The target is large ribosomal subunit protein uL18.

Target sequence: MMNAKALYKKKALRDRRKLRIKSKLLGDALRPRVSVFRSNRYFYAQAIDDVKQSTITHIDGRKMGFKNTQEDAKKLGALFAEELKKAGIERAVYDRNGYLYHGVVAAFAESLRENGIAL

Starting minibinder sequence: EIELKIDETKTVEVNGVKIKITREGAYEPDVGSSLLLIELEDGSFFLNKYNKKKDKKIRINAMKTKSGDILYLAQKYEDDKLVVDLHLEKNQ

Computed backbone of the complex, before any changes:
């Protein structure tokens, strides 16, 4: 039986012992990590401050009525860029989350750039 | 602990907080086996992947909610189901 809190605390203790000399922070409040997610039907993204372990903003393609297509990824990118700019963010680290950089994933990233977000 | 099949949604209450959890099949299965969407009434929204090839045992995360709480998540793949455990630590 899993205990998520106990497992997390155990992992954090191990990581502290081993990783004192190296920290892998991918995003922060000034340059968050924009992580993209694709299900079979929908596209999602979130901007994460890895230092604070918090989500600055997100785009839920399912609730917004967009599909997992290049055309809709372009629209989602424009909307996400506006949310980022409202939060004072001009730069991001793009996290493909293992997806290849083409198609929908590339369309979303290019849309962010076209709308003023440096990747 | 709860179990989720692809396209299944369950609502659970953790430490007095309602949490809606949805599992979707991930696009490009070689990259990830499934996508977990976690929604709270305070507007918090979290996306977490589980990849059978990379997350061979238990995938663990901690995420800060809009209310300032900490949500701990553990995921493992067992008997063709995603087994999920959640703990919520209130901010004071």
């Amino acid at each position: 039986m899993m205990n998520a809190k106990a497992l997390y605390k155990k992992k954090a203790l191990r990581d502290r012992r081993k990783l004192r000399i190296k920290s892998k922070l991918l995003g922060d409040a000034l340059r968050p990590r924009v992580s993209v997610f694709r299900s079979n039907r929908y596209f999602y993204a979130q901007a994460i401050d890895d230092v604070k372990q918090s989500t600055i903003t997100h785009i839920d393609g399912r609730k917004m009525g967009f599909k997992n297509t290049q055309e809709d990824a372009k629209k989602l990118g424009a909307l996400f860029a506006e949310e980022l700019k409202k939060a004072g963010i001009e730069r991001a680290v793009y996290d493909r989350n293992g997806y290849l950089y083409h198609g929908v994933v590339a369309a979303f990233a290019e849309s962010l750039r076209e709308n003023g977000i440096a990747l | 602990e709860i179990e989720l099949k692809i396209d299944e949604t369950k609502t659970v209450e953790v430490n007095g907080v309602k949490i809606k959890i949805t599992r979707e099949g991930a696009y490009e299965p070689d990259v990830g086996s499934s996508l977990l969407l976690i929604e709270l009434e305070d507007g918090s929204f979290f996306l977490n992947k589980y990849n059978k090839k990379k997350d061979k045992k238990i995938r663990i995360n901690a995420m800060k909610t809009k209310s300032g709480d900490i949500l701990y998540l553990a995921q493992k793949y067992e008997d063709d189901k995603l087994v999920v455990d959640l703990h919520l630590e209130k901010n004071q």

All structures and binding effects described here are computed predictions, not measurements.

The first design combines E1->L, E24->F, M63->H and D85->L. Beforehand, binder E1 and D85 hydrogen-bond to the target backbone at M2 and A4 respectively, E24 hydrogen-bonds to target S39 and Y44, and M63 grazes target Q53. The combination is expected to lower affinity, so the starting sequence remains the incumbent, the best design so far. F24 rests against target S39, Y44 and R62, but those hydrogen bonds are gone. Nonpolar side chains cannot replace them, a likely cost, though no single mutation can be blamed.

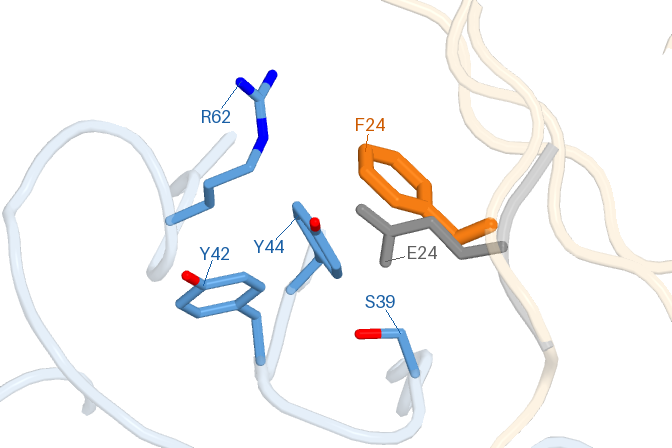
Binder E24->F near target S39, Y42, Y44 and R62, with the old side chain gray, the new one orange and target residues blue. The close-ups each come from a single predicted structure, whose polar contacts are dashed; the text goes by what most predictions agree on, which may be fewer bonds.

Binder K49, which lies against target F37 and hydrogen-bonds to the backbone of target N97, is tested with K49->L. Against the incumbent, the computed outcome is negative for binding. Leucine finds no lasting contact, and binder F45 loses its packing too. Lysine probably suits this spot because its long carbon chain can cover a ring while its amine reaches a backbone oxygen.

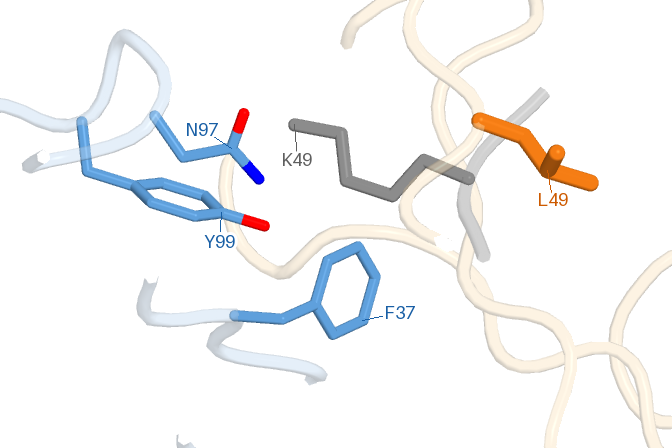
Binder K49->L beside target F37, N97 and Y99.

A74->Y enlarges a small binder residue that touches target M2 and A4. The predicted outcome for binding is no change, and alanine stays. The tyrosine reaches target L7 instead, while binder E1 and I58 lose contacts at the target's N-terminus. The gain and losses may cancel.

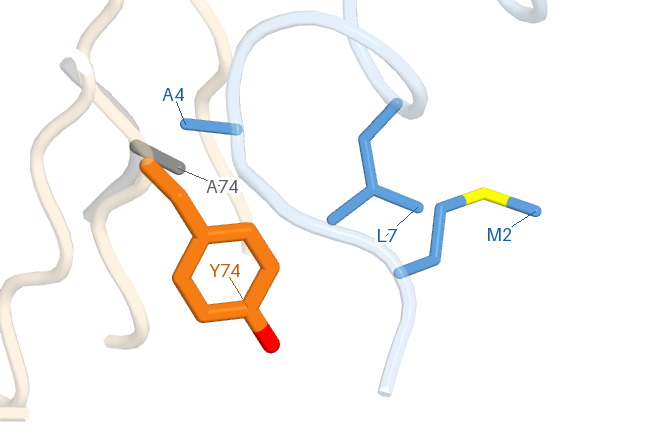
Binder A74->Y with target M2, A4 and L7.

A62->S adds a hydroxyl where the binder meets target Y8. With the incumbent as the baseline, modelled affinity holds level, and the mutation is not kept. Serine retains the contact and adds a hydrogen bond to Y8. Such a bond may only repay the cost of taking its partners away from water.

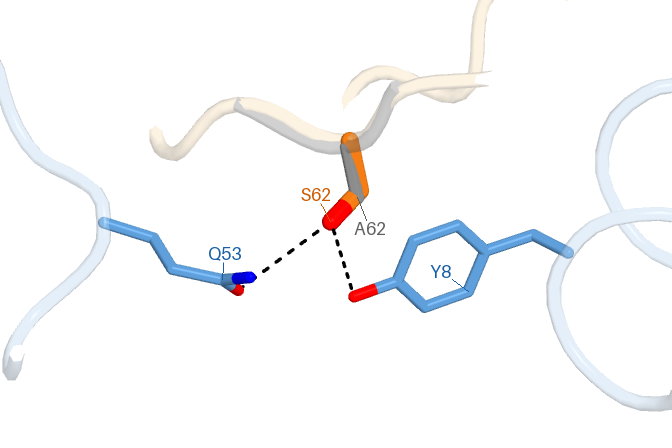
Binder A62->S near target Y8 and Q53.

L47->Y places an aromatic ring on the binder's fifth strand, where leucine contacts target F37, Y44 and Q46. The predicted complex seems just as tightly bound, so the incumbent stands. Tyrosine adds contact with target A45 and a hydrogen bond to target H58, but the salt bridge from binder E39 to target R62 disappears, as does a backbone bond to target N40. Local gains appear to be offset elsewhere.

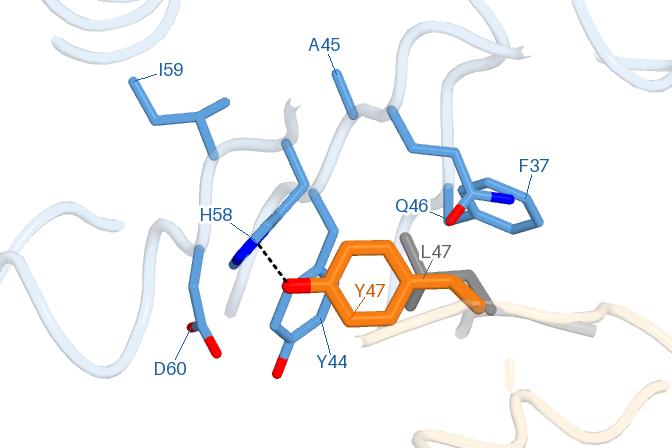
Binder L47->Y among target F37, Y44, A45, Q46 and H58.

V31->L, E39->Q, F45->G and M63->H arrive together. Binder E39 forms salt bridges with target R62 and K63, and F45 lies against target Y44, H58 and D60, while V31 has no stable contact and M63 only brushes target Q53. Predicted binding comes out far weaker than for the incumbent, and no reliable bound arrangement emerges. Removing both a large ring and a paired charge is a plausible cause, but the mutations' effects cannot be separated.

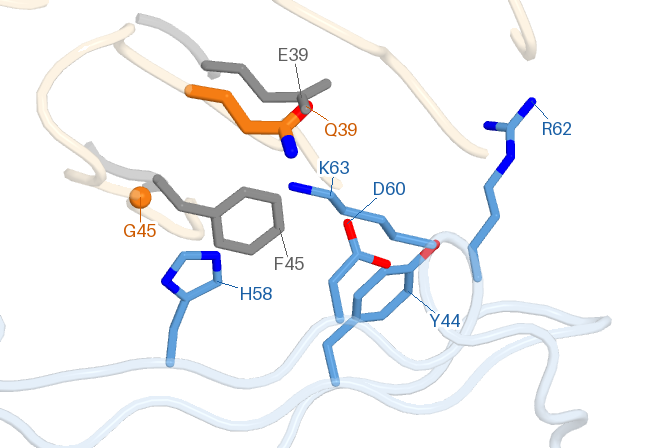
Binder F45->G and E39->Q with target Y44, H58, D60, R62 and K63.

L73->N alters a residue on the binder's seventh strand that scarcely reaches target A4. This mutation is expected to raise affinity for the target, and it joins the incumbent. Asparagine is just as peripheral, but binder L35 now meets target R38, and binder A62 and M63 engage target Q53. The benefit may come from a shift in how the binder sits, since the residue's own contacts do not explain it.

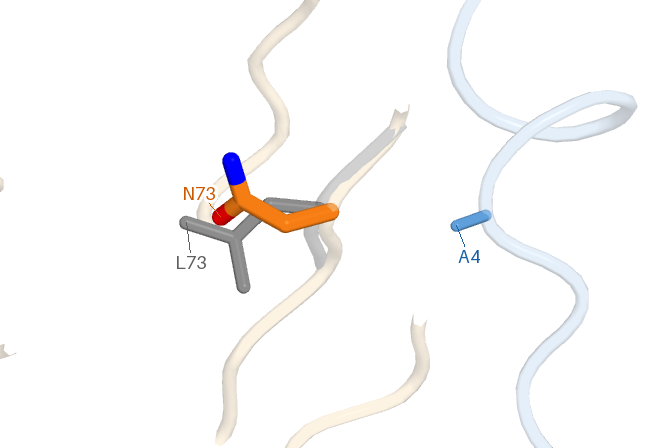
Binder L73->N beside target A4.

The next design carries E1->T, D7->W, E24->V and H87->W. In the incumbent, E1 hydrogen-bonds to the backbone of target M2, E24 bonds to target S39 and Y44, H87 touches target K5, and D7 has no consistent partner. The computed outcome is strongly negative for binding, and the design is dropped. It cannot be placed on the target with confidence, so lost hydrogen bonds and bulky tryptophans are only possible explanations.

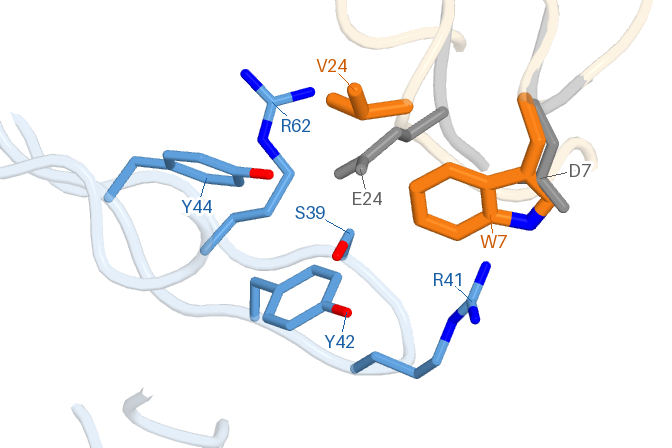
Binder E24->V and D7->W, laid onto the earlier design's pose, near target S39, R41, Y42, Y44 and R62.

L47->M revisits the binder leucine that contacts target F37, Y44 and Q46. The predicted outcome for binding is an improvement, and methionine is carried forward. It stays against both rings and keeps a backbone hydrogen bond to Q46, while binder F45 gains one to target T55. A flexible, unbranched chain may fit this aromatic surface better than either leucine or tyrosine.

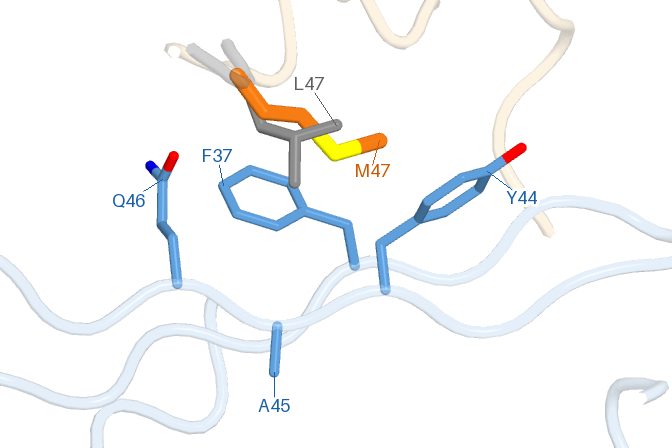
Binder L47->M with target F37, Y44, A45 and Q46.

L35->M makes the same exchange on the binder's fourth strand, where leucine nestles against target F37, R38, S39 and Y44. Relative to the incumbent, it lowers predicted affinity and is discarded. Methionine loses the contact with R38, and binder Y27 comes away from target S39. Leucine's branched shape seems to matter here: a substitution that suits one position need not suit another facing the same rings.

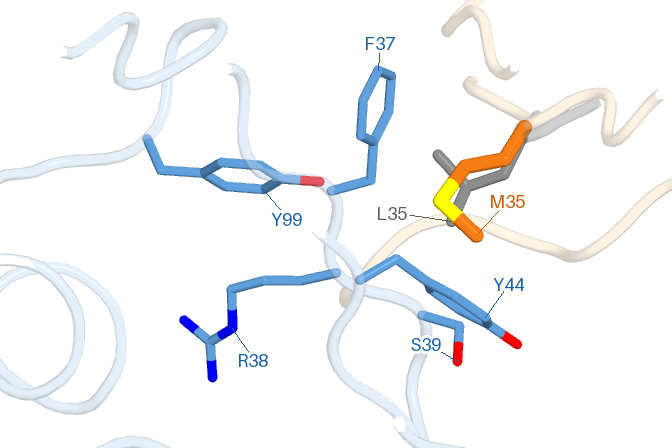
Binder L35->M among target F37, R38, S39 and Y44.

L35->E puts a negative charge at that same binder position, facing target F37, R38, S39 and Y44. The modelled complex seems much more loosely bound, so leucine remains. Glutamate touches only F37, and binder Y27 loses its backbone hydrogen bond with target R38. A carboxylate is costly to strip of water and is probably a poor match for this aromatic patch.

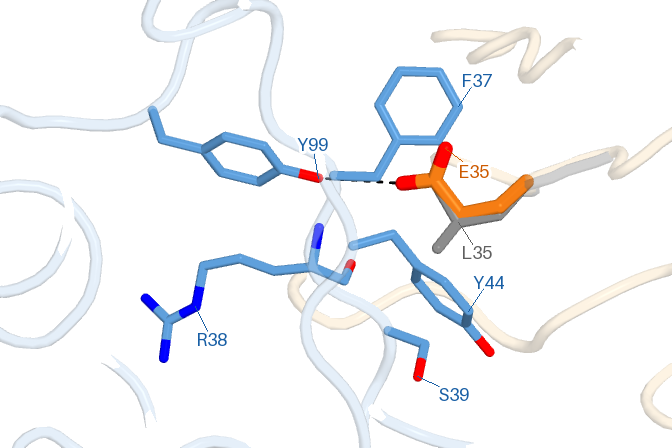
Binder L35->E among target F37, R38, S39 and Y44.

I58->F changes a binder loop residue resting on target M2 and L7. Predicted binding comes out about equal to the incumbent's, and isoleucine is retained. Phenylalanine has the same partners, which suggests that this hydrophobic site has room for a ring but offers it nothing extra.

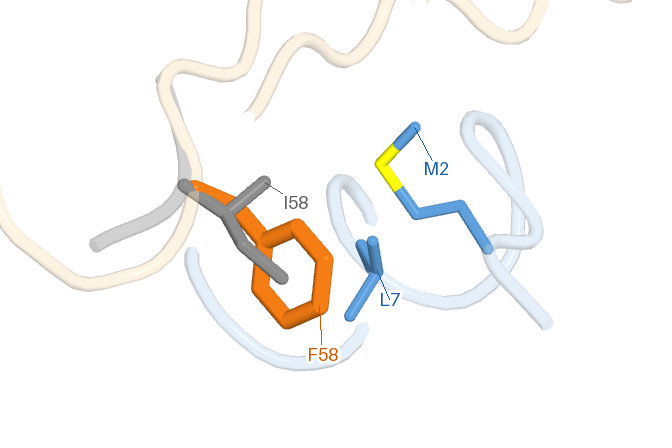
Binder I58->F beside target M2 and L7.

M63->N puts a shorter, polar side chain on the binder's sixth strand, where methionine only skims target Q53. The mutation is expected to lower affinity for the target and is left behind. Asparagine makes equally faint contact, while binder F45 loses its backbone bond to target T55. The local contacts do not account for the decline, which may be indirect.

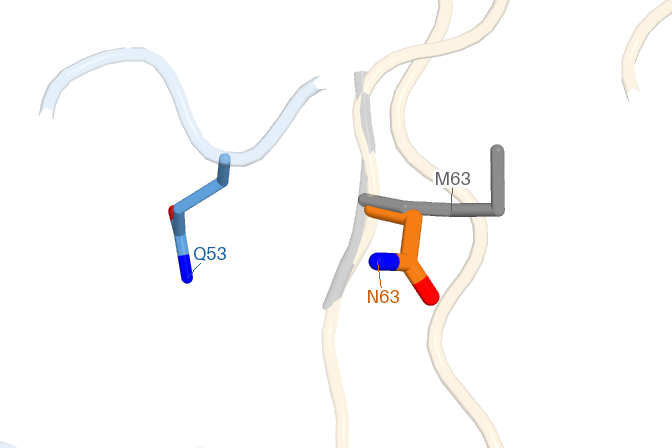
Binder M63->N near target Q53.

Y72->H shrinks the binder ring that covers A4, K5 and Y8 on the target's N-terminal helix. Compared with the incumbent, the computed outcome is sharply negative for binding, and tyrosine stays. Histidine holds no stable contact, and binder E1 and A62 also lose contacts with this end of the target. The larger, less polar ring likely anchors the helix against the binder's sheet.

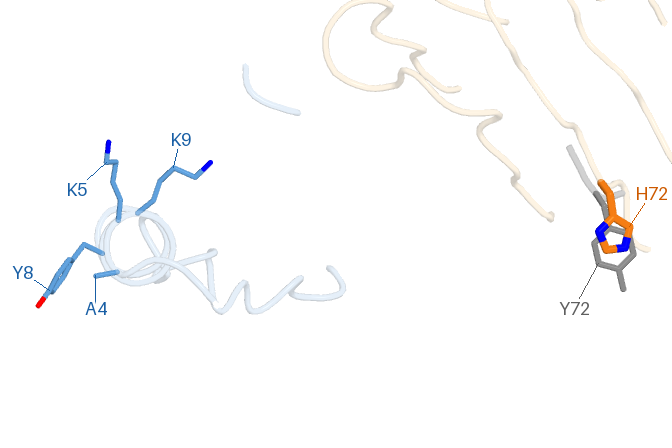
Binder Y72->H with target A4, K5, Y8 and K9.

Another design groups E1->Q, L37->I, A62->G and K64->I. Binder E1 touches target M1 and hydrogen-bonds to target M2, L37 meets target Y44, A62 meets target Y8, and K64 pairs backbone to backbone with target Q53. The predicted result is an improvement in binding, and all four mutations enter the incumbent. I64 keeps the backbone bond and adds packing against target K52, I37 still meets Y44, and Q1 and G62 make only light contact. Replacing a positive charge beside a target lysine with a nonpolar, strand-favoring residue could help, but no design tests that mutation alone.

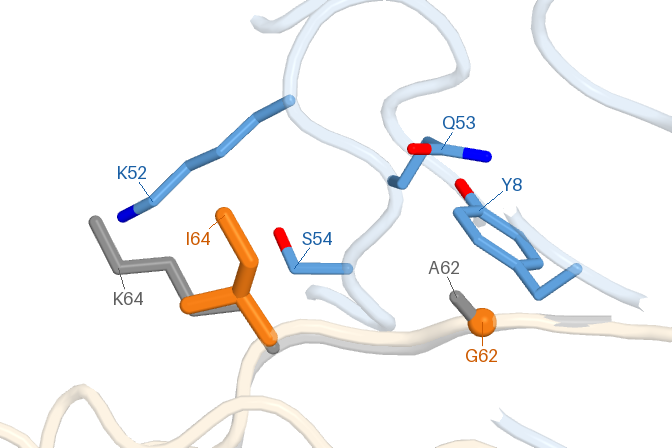
Binder K64->I and A62->G near target Y8, K52, Q53 and S54.

K76->V shortens a binder side chain that lies along target M2. With the updated incumbent as the baseline, it lowers modelled affinity and is not adopted. Valine makes no lasting contact, and binder I58, V83 and D85 lose M2 as well. Lysine's long carbon chain may complete a cradle that holds this methionine in place.

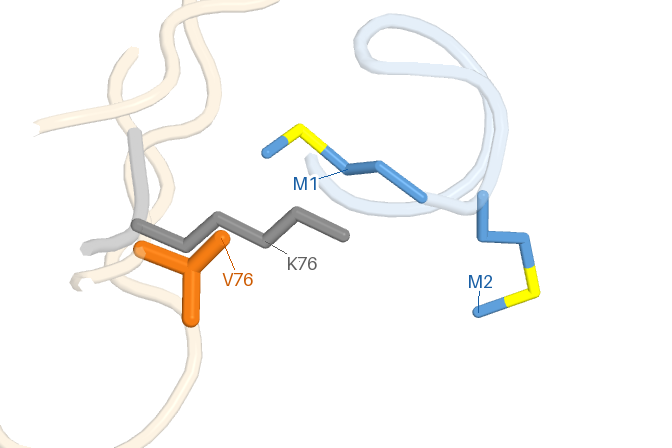
Binder K76->V beside target M1 and M2.

L35->K introduces a positive charge where the binder's leucine now contacts target F37, S39 and Y44. The predicted complex seems far more loosely bound, and the incumbent is unchanged. Lysine hydrogen-bonds to the backbone of target R38 but leaves both rings, while binder Y27 loses its own backbone bond to R38. Taken with glutamate and methionine, this suggests that the site favors both nonpolar character and leucine's shape.

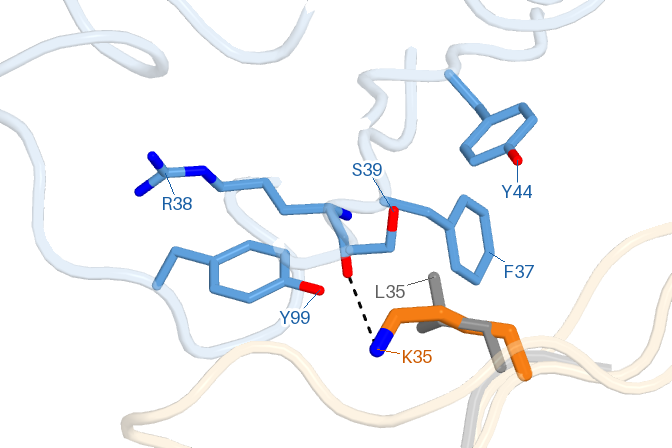
Binder L35->K among target F37, R38, S39, Y44 and Y99.

The best design overall carries E1->Q, L37->I, L47->M, A62->G, K64->I and L73->N. It is predicted to bind far better than the starting sequence, and its interface is modelled with confidence.

Final sequence: QIELKIDETKTVEVNGVKIKITREGAYEPDVGSSLLIIELEDGSFFMNKYNKKKDKKIRINGMITKSGDILYNAQKYEDDKLVVDLHLEKNQ

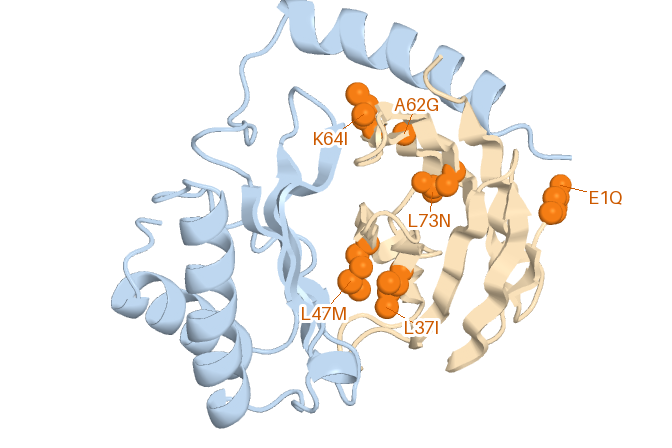
The whole final complex, with the target pale blue, the binder pale orange and side chains that differ from the start as orange spheres.

The predictions favor a binder that covers two regions of uL18. Over the target's strand residues F37 and Y44, they favor well-fitted nonpolar side chains: leucine at binder position 35 and methionine at 47, supported by I37 and the long chain of K49. Around this patch, binder F45 rests on target H58, E24 hydrogen-bonds to target S39 and Y44, and E39 pairs with target K63, though these binder residues are mutated only in groups. Backbone bonds from binder Y27 to target R38 and from binder I64 to target Q53 secure the edges.

At the target's N-terminus, the predictions favor tyrosine at binder position 72 against the helix, and lysine at 76 alongside a hydrophobic residue at 58 around target M2. They also prefer binder N73 and M63, for reasons that direct contacts leave unclear. They argue against either charge at binder position 35, against the shorter side chains tried at 49, 72 and 76, and against removing several established interactions at once. Extra bulk or a new hydrogen bond does not by itself improve predicted binding.